# Reading an antibody interface on the myosin-X PH domain

Target, the PH domain of human unconventional myosin-X: EFIVRGWLHKEVKNSPKMSSLKLKKRWFVLTHNSLDYYKSSEKNALKLGTLVLNSLCSVVPPDEKIFKETGYWNVTVYGRKHCYRLYTKLLNEATRWSSAIQNVTD

Starting antibody Fv, heavy and light variable domains: VH: EVQLVQSGAEVKKPGASVKVSCKASGYKYRLDFAHWVRQAPGQGLEWIGGIVPYFGLTIYRRKFQGRVTMTADTSTSTVYMELSSLRSEDTAVYYCARTDPPYRQYWGQGTLVTVSS VL: DVQVTQSPSSLSASVGDRVTITCRSSQSVSPSDLSSALSWYLHKPGKAPQLLIYEISSRASGVPDRFSGSGSGTDFTLTISSLQPEDFATYYCMQSYKDTYTFGQGTKVEIK

Co-folded model of the target and the binder:
């Protein structure tokens, strides 16, 4: 079962500067213990990755400075081995995802 | 159990200001977006603006820019909407909402503001 | 500002009828850049509004299956497959765009 699902832009390679931000649209699904992403929203879509969520994970809240520089609100999740840098153009979506992920990691 | 409880009804004269409060209890999301929506008698719903309480970041509909101020007190889980230079057409029921679909959506009970001479 | 227009403004229907309400927006809802969303609400006098459909076609929690949403671009539809006594209310579409929100003028569904 899912808590939140939907499209987000995911940074596909870590960029040293915001001007070189490379994003791909991915289908994300938040569960009670993971954040999974897929190539599409289809029932049998290829699962591209999973971030296991627990109390050691942290969420970086949306930052207006990033929005002014890029046109995207950030949702950044630090896990044990991986960091997902996610983006959306809607602040309401960024706060929804950030809040839901924060709740899972608490 | 999440509840949004708004302040009581107000009667104001034209030119005055009104400040409506909306207190959340049981709410656990710190990075939410709180909205204010009104409905005047015989009219539809009208979005006024919103605030992200954690940052104090506000977004107002252009029509209300310059007359509306939204603030938040995170220590009491309360958001406020103040509308100044009131006119008779501002008579309405004012609702606060924390609309974060599909996860959860919560609405206050509404606050009637009446502007009459 | 985004303009959102509903049709019809009102309608009369009987319990069991299929009801269709349309919504047209001046701003396209485009999933490619994630800059806009479209929702449907129900509102009864003396009660707070209730979210029915978000993101065009997704039902909110606790909303019965008889409610469905569809559409793309600038044209959207809310369908009630079999109207129930509790469904007599005013319905609104609402578009979010660049974090501002615009309600349509509403459609009042009345008992025939």
């Amino acid at each position: 079962e899912f808590i939140v699902r939907g499209w987000l832009h995911k940074e596909v390679k870590n960029s040293p500067k915001m001007s070189s931000l490379k994003l791909k649209k991915r289908w994300f699904v938040l569960t009670h213990n993971s954040l999974d992403y897929y190539k599409s929203s289809e029932k049998n879509a290829l699962k591209l990755g999973t971030l296991v969520l627990n109390s050691l994970c942290s969420v970086v809240p949306p930052d207006e400075k990033i929005f002014k520089e890029t046109g995207y609100w950030n949702v950044t999740v630090y896990g044990r081995k991986h960091c997902y840098r996610l983006y959306t153009k809607l602040l309401n979506e960024a706060t929804r995802w950030s809040s839901a992920i924060q709740n899972v990691t608490d | 159990e999440v509840q949004l409880v708004q302040s009581g009804a107000e009667v104001k004269k034209p030119g005055a200001s009104v400040k409506v409060s909306c207190k959340a209890s049981g709410y656990k999301y710190r990075l939410d977006f709180a909205h204010w929506v009104r409905q005047a008698p015989g009219q539809g719903l009208e979005w006024i603006g919103g605030i992200v309480p954690y940052f104090g970041l506000t977004i107002y509909r252009r029509k209300f820019q310059g007359r509306v101020t939204m603030t938040a007190d995170t220590s009491t889980s309360t958001v406020y909407m103040e509308l100044s230079s009131l006119r008779s057409e501002d008579t309405a029921v004012y609702y606060c909402a924390r609309t974060d679909p599909p996860y959860r959506q919560y609405w206050g009970q509404g606050t009637l503001v009446t502007v009459s001479s | 500002d985004v303009q959102v227009t509903q049709s019809p403004s009102s309608l009369s229907a009987s319990v069991g009828d299929r009801v269709t309400i349309t919504c047209r927006s001046s701003q396209s809802v485009s999933p490619s850049d994630l800059s806009s969303a479209l929702s449907w609400y129900l509102h009864k006098p003396g009660k707070a509004p209730q979210l029915l459909i978000y993101e065009i076609s997704s039902r909110a929690s606790g909303v019965p299956d008889r409610f469905s949403g569809s559409g793309s671009g600038t044209d959207f539809t809310l369908t009630i497959s079999s109207l129930q006594p509790e469904d007599f209310a005013t319905y609104y579409c609402m578009q979010s765009y660049k974090d501002t929100y615009t309600f349509g003028q509403g459609t009042k569904v009345e008992i025939k």

Numbering runs sequentially along each chain and follows no antibody scheme. Binder residues are always labelled heavy or light, and unlabelled residues belong to the target.

The site spans a helix from L91 to N103, the preceding loop residues K89 and L90, and a patch containing P61, P62 and W73. At the start, heavy Y29, heavy L31 and heavy F33 lie along the helix, while CDR-H2 covers the patch and L91. CDR-L1 meets K89, K25 and W7 to H9, and light D99 in CDR-L3 reaches W73, L90 and L91.

Every structure and binding outcome here is computed, not measured. Each mutant is built on, and compared with, the best design so far, called the reference.

## 1. Heavy F55->N

With heavy F55->N, the predicted hold on the target tightens. The phenylalanine in CDR-H2 rests against P61 and P62, whereas asparagine hydrogen-bonds to the P62 backbone. An exposed backbone carbonyl plausibly gains more from a polar partner than from an aromatic cover. This mutant becomes the reference.

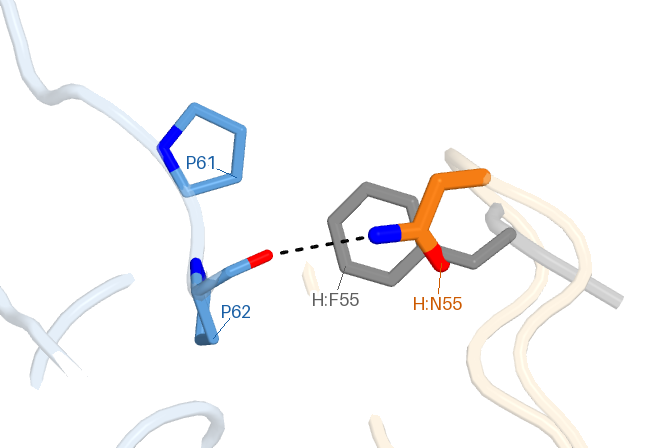
Heavy F55->N beside P61 and P62, with the old side chain gray, the new one orange and target residues blue. These views use one predicted model apiece and draw its polar contacts as dashes; only those that persist from model to model count as bonds in the text.

## 2. Light P31->Q and D99->L

Light P31->Q with light D99->L likely makes a far poorer binder than the reference. Light P31 only grazes K25, but light D99 hydrogen-bonds to W73 and the L91 backbone, which a leucine side chain cannot do. That loss is the natural suspect, although the mutant cannot be placed reliably enough to read its contacts.

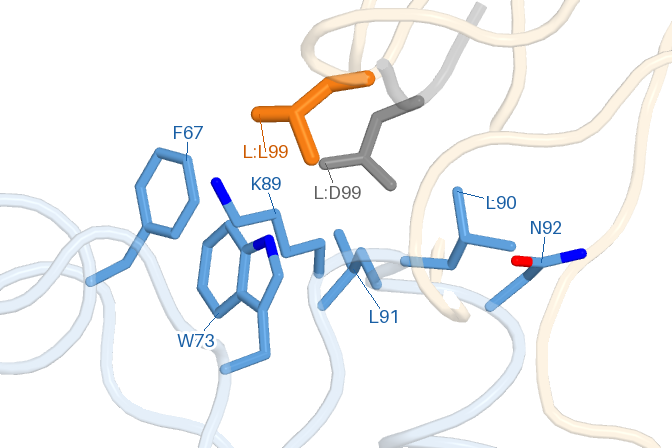
Light D99->L with target W73, L90, L91 and their neighbours.

## 3. Heavy F33->T and light L34->E

The modelled grip with heavy F33->T and light L34->E is far looser than before. In the reference, heavy F33 covers L91, N92 and T95, and light L34 lies against W7, L8 and H9. Making both nonpolar side chains polar may strip away useful packing, but there is no dependable mutant structure, and neither substitution can be blamed alone.

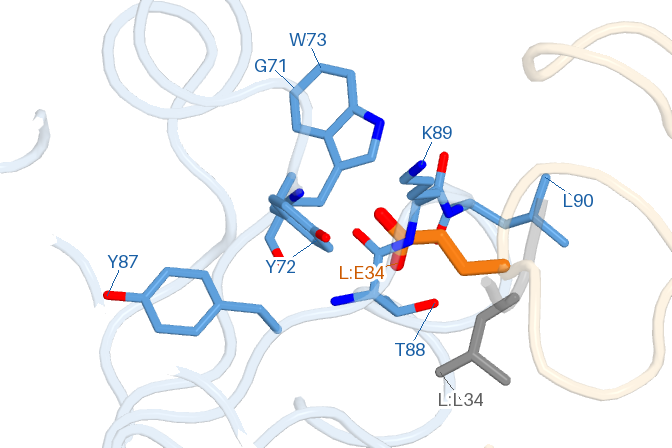
Light L34->E, with the mutant laid onto the reference pose, near target W73, Y87, T88 and K89.

## 4. Light D99->A

Light D99->A is predicted to underperform the reference by a wide margin. Alanine removes the carboxylate that bonds to W73 and the L91 backbone, and no trustworthy binding arrangement emerges. Because this substitution comes alone, it singles out the aspartate, which probably anchors CDR-L3 through those bonds.

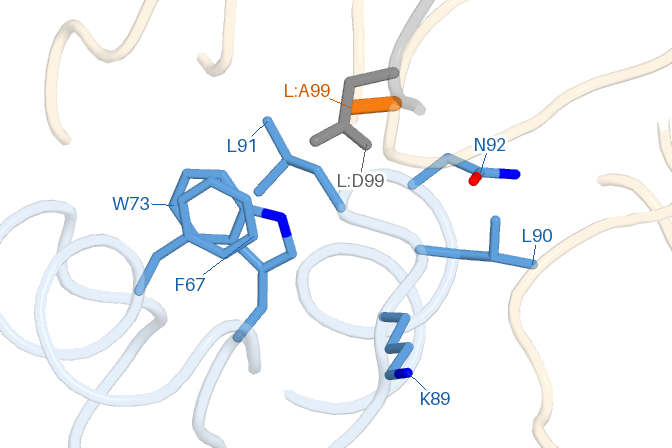
Light D99->A with target F67, W73 and K89 to N92.

## 5. Heavy L31->S, light D99->W and light Y101->T

With heavy L31->S, light D99->W and light Y101->T, the computed hold loosens sharply. Heavy L31 normally sits against P61, S98 and Q102, while light Y101 just brushes N92. The new contacts are too uncertain to interpret. Losing light D99 could be enough, as in mutant 4, so the cost of the other substitutions is unknown.

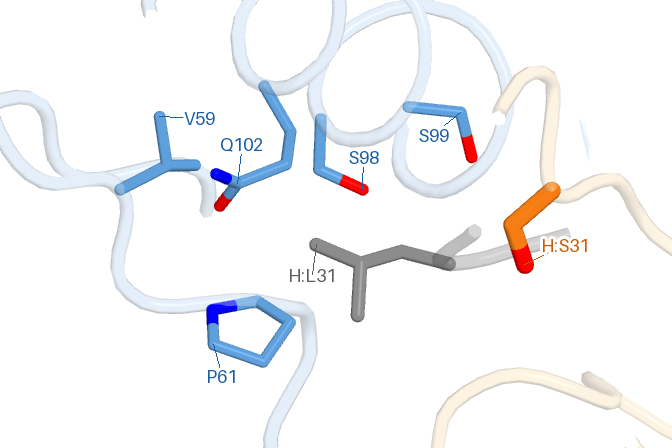
Heavy L31->S among target V59, P61, S98, S99 and Q102.

## 6. Light K98->L

Light K98->L likely gives a poorer binder than the reference. Lysine and leucine both merely skim L90, so the local contacts do not explain the result. Elsewhere, light E55 loses its salt bridge to R96, which may reflect an indirect shift in the interface.

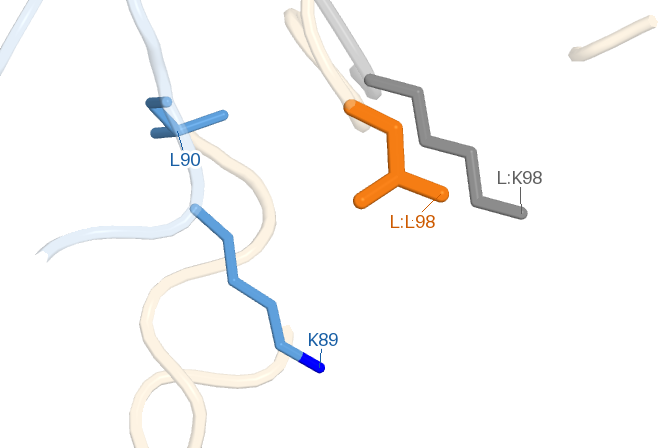
Light K98->L beside target K89 and L90.

## 7. Heavy F33->L, heavy P102->Q and light L34->P

The mutant carrying heavy F33->L, heavy P102->Q and light L34->P has a far tighter predicted grip. Heavy L33 stays on L91 but gives up N92 and T95. Light P34 leaves the W7 to H9 stretch and only grazes K89 and L90. In CDR-H3, heavy Q102 turns a faint touch on I3 into a hydrogen bond to its backbone.

Nearby, heavy Y103 and the heavy P101 backbone gain hydrogen bonds to R96. Heavy K28 also reaches N103, while heavy V52 and light S35 lose packing. A better seated CDR-H3 is a plausible explanation, but no substitution is isolated. All three carry forward in the new reference.

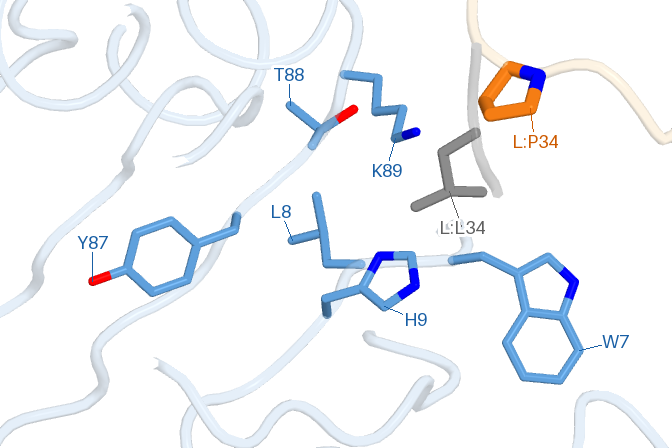
Light L34->P with target W7 to H9 and Y87 to K89.

## 8. Heavy D32->G, L33->I and N55->E

Together, heavy D32->G, L33->I and N55->E are predicted to match the reference. Heavy G32 loses a backbone hydrogen bond to S99, and heavy E55 trades the bond to P62 for packing against P61. Heavy I33 extends beyond L91 to N92 and T95. Gains and losses appear to cancel, and the reference stays.

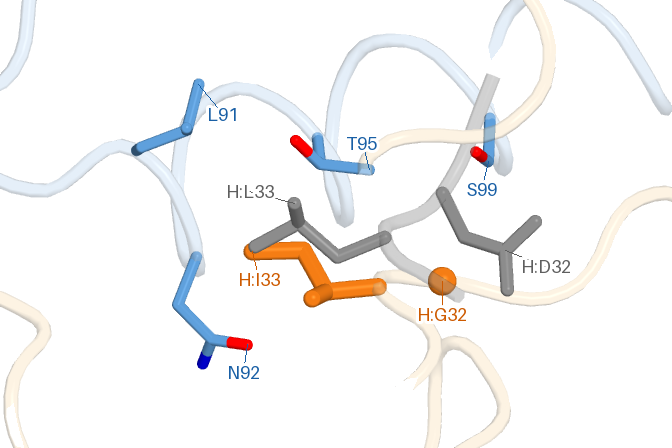
Heavy L33->I and heavy D32->G beside target L91, N92, T95 and S99.

## 9. Heavy Y29->H, heavy R30->N and light D99->G

With heavy Y29->H, heavy R30->N and light D99->G, the modelled hold loosens. Heavy H29 keeps N103 and hydrogen-bonds to S99, but heavy N30 loses the arginine's bond to Q102. Light G99 has no side chain to bond with W73 or L91, and heavy L33 and heavy L57 also slip off L91. This fits an anchoring role for light D99, though the heavy substitutions may contribute.

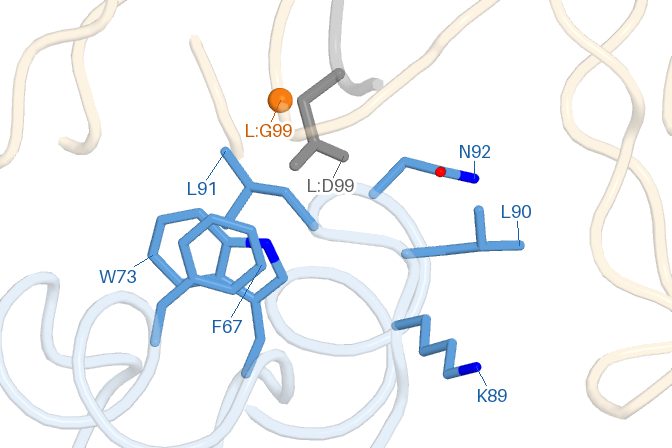
Light D99->G facing target W73, L90, L91 and N92.

## 10. Heavy L31->F

Heavy L31->F is likely on par with the reference. The ring keeps the leucine's contacts with P61, S98, S99 and Q102 and adds V59. This surface seems to accept a larger nonpolar group without rewarding it, and leucine is retained.

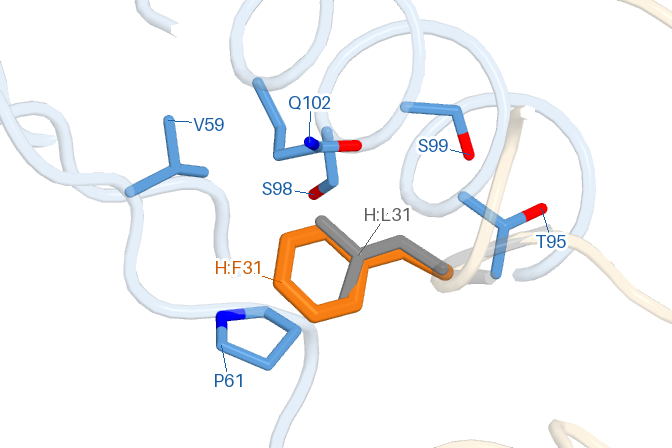
Heavy L31->F among target V59, P61, S98, S99 and Q102.

## 11. Heavy Q102->I

The heavy Q102->I mutant's computed grip is no tighter or looser than before. Isoleucine cannot hydrogen-bond to the I3 backbone through its side chain, and heavy Y103 also loses its bond to R96. Both bonds therefore look dispensable, which cautions against crediting them for the gain in mutant 7. Glutamine stays.

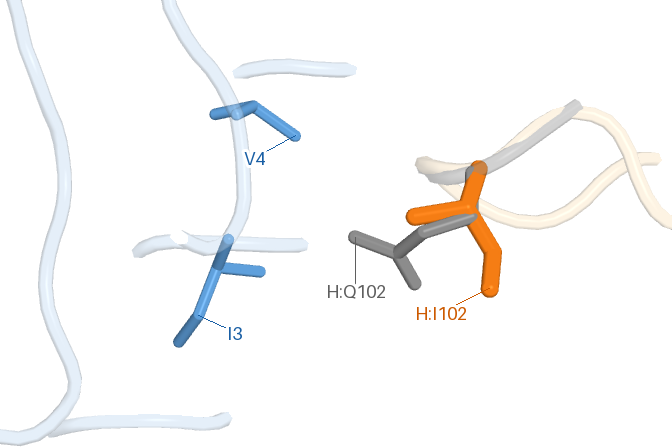
Heavy Q102->I next to target I3 and V4.

## 12. Heavy L31->F and light P34->L

Heavy L31->F with light P34->L is expected to match the reference. Heavy F31 covers the same residues as the leucine, while light L34 regains W7 and light S35 returns to K89. The added packing brings no clear benefit and is not kept. Since heavy F31 is neutral alone, proline at light 34 seems unnecessary for the gain in mutant 7.

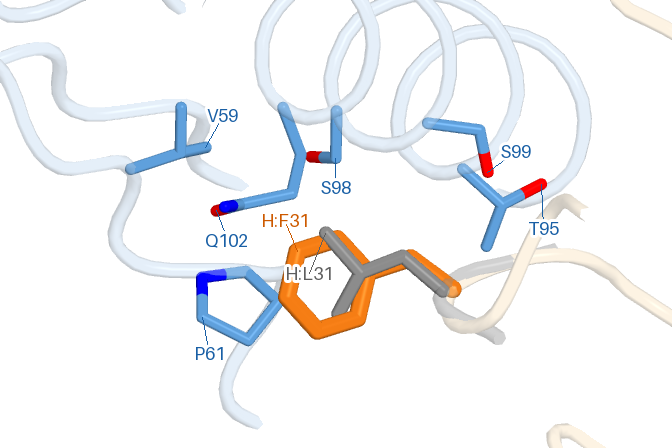
Heavy L31->F in this double mutant, with target P61, S98, S99 and Q102.

## 13. Heavy A34->V

With heavy A34->V, the predicted hold is essentially unchanged. Neither side chain makes a lasting contact with the target. Neighbouring heavy L33 gains N92 and T95, and heavy L31 gains a backbone hydrogen bond to S99, but these adjustments do not displace the reference.

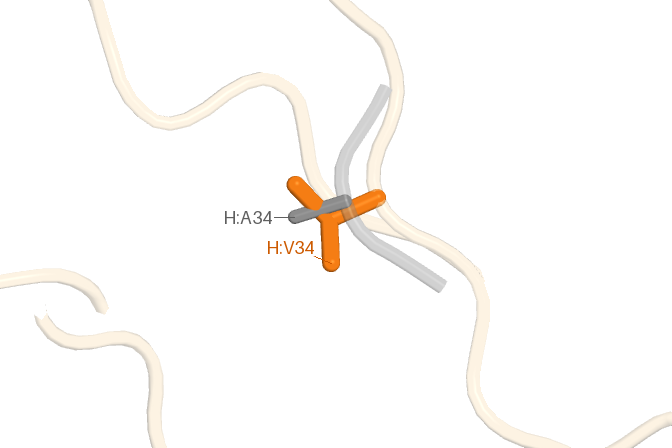
Heavy A34->V, with no target residue close enough to draw.

## 14. Heavy L57->W and light S35->I

Heavy L57->W with light S35->I likely makes a far poorer binder. Tryptophan keeps E64, W73 and L91 and spreads to P62 and D63, while light I35 settles against L90. However, heavy N55 loses its bond to P62, heavy L33 leaves L91, and heavy L31 leaves Q102. The bulky ring may push its neighbours out of position, although the light substitution cannot be cleared.

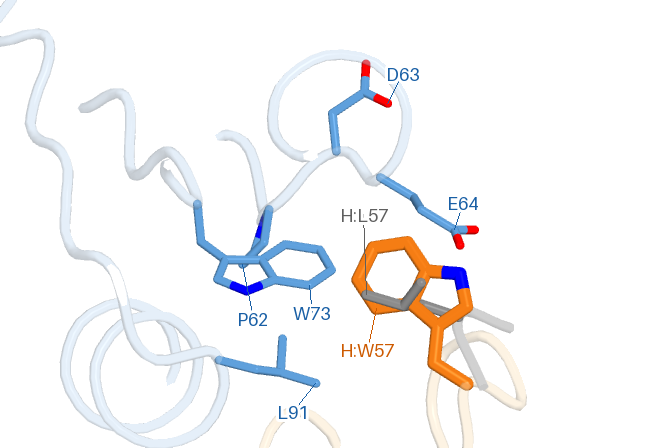
Heavy L57->W among target P62, D63, E64, W73 and L91.

## 15. Heavy Y54->V and light S96->V

The mutant with heavy Y54->V and light S96->V has a tighter modelled grip than before. Heavy V54 keeps the P61 contact with less bulk. Light V96 lies against L90, where serine has no stable contact. Heavy L33 also gains N92 and T95, and heavy L31 exchanges packing on S99 for a backbone hydrogen bond.

Similar CDR-H1 gains bring no benefit in mutant 13, so covering the nonpolar L90 is an attractive explanation, but neither valine is tested alone. Both enter the reference.

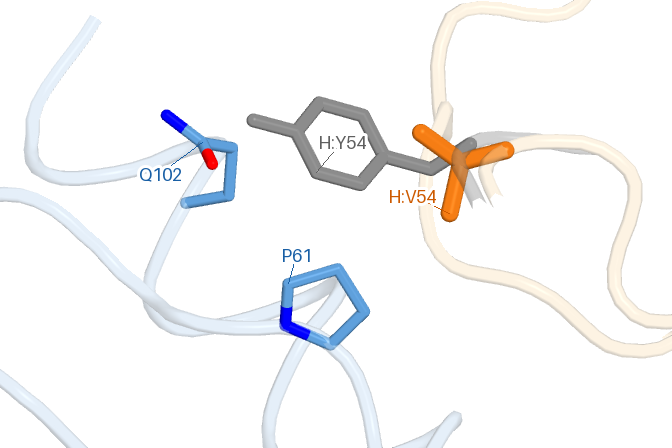
Heavy Y54->V beside target P61 and Q102.

## 16. Light S32->E, D33->S and P34->L

Light S32->E, D33->S and P34->L are predicted to leave the binder level with the reference. Light E32 replaces a glancing contact with K25 by a salt bridge and a backbone hydrogen bond. Light S33 brushes K89, and light L34 reaches W7 and K25. Surface salt bridges often gain little over hydration, which may apply here. The set is not kept.

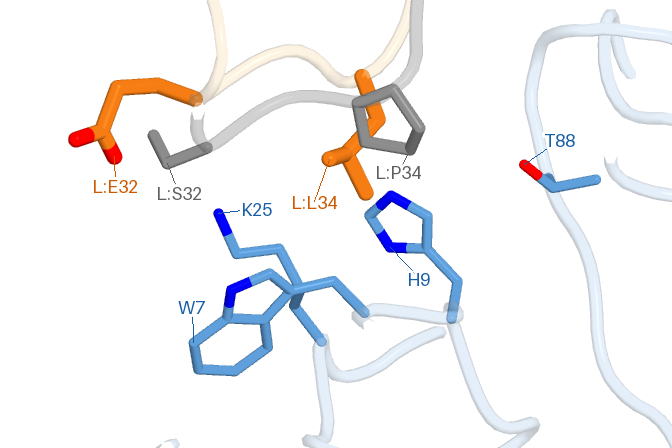
Light P34->L and light S32->E with target W7, H9, K25 and T88.

## 17. Heavy V54->K and Q102->M

With heavy V54->K and Q102->M, the computed hold loosens. Heavy K54 abandons P61 and only skims target Q102, while heavy M102 rests against I3 instead of bonding to its backbone. Mutant 11 tolerates losing that bond, so suspicion falls on the lysine, which lacks the packing that both tyrosine and valine supply.

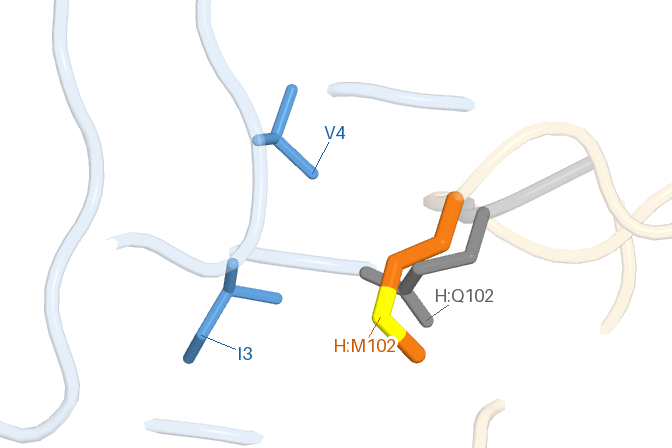
Heavy Q102->M next to target I3 and V4.

## What this target wants from a binder

The best design is mutant 15, predicted to bind far better than the start. It carries heavy F33->L, Y54->V, F55->N and P102->Q, with light L34->P and S96->V.

Its sequence: VH: EVQLVQSGAEVKKPGASVKVSCKASGYKYRLDLAHWVRQAPGQGLEWIGGIVPVNGLTIYRRKFQGRVTMTADTSTSTVYMELSSLRSEDTAVYYCARTDPQYRQYWGQGTLVTVSS VL: DVQVTQSPSSLSASVGDRVTITCRSSQSVSPSDPSSALSWYLHKPGKAPQLLIYEISSRASGVPDRFSGSGSGTDFTLTISSLQPEDFATYYCMQVYKDTYTFGQGTKVEIK

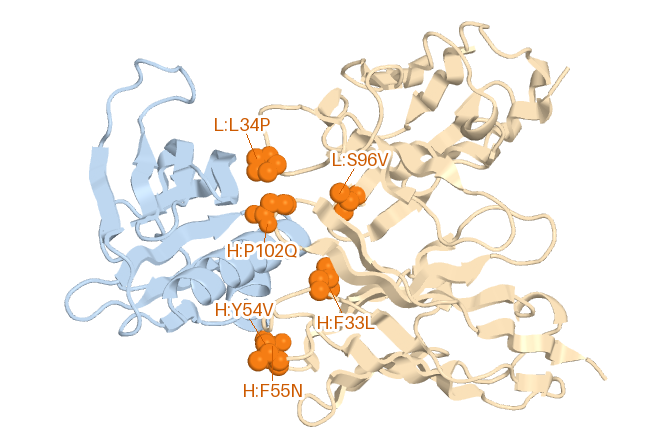
The final complex, with the target pale blue, the binder pale orange and side chains that differ from the start as orange spheres.

The predictions most clearly favor aspartate at light 99, bonding to W73 and the L91 backbone. Every mutant that replaces it fares worse. They also favor asparagine over phenylalanine at heavy 55, facing the P62 backbone, though glutamate there is tolerated in one combination.

Around these polar contacts, the favored designs use medium-sized nonpolar side chains: leucine at heavy 33 and heavy 57 around L91, valine at light 96 against L90, and valine at heavy 54 against P61. These preferences come from combined substitutions and are less certain. Heavy 31 accepts leucine or phenylalanine between P61 and the helix, while heavy 102 and light 32 to 34 allow some variety.

The predictions argue against losing light D99 and against leucine at light 98. They also disfavor three pairings: polar residues at heavy 33 and light 34, added bulk at heavy 57 and light 35, and lysine at heavy 54 with methionine at heavy 102. Extra contacts often leave predicted binding unchanged, so preserving the fit around W73, L91 and P61 comes first.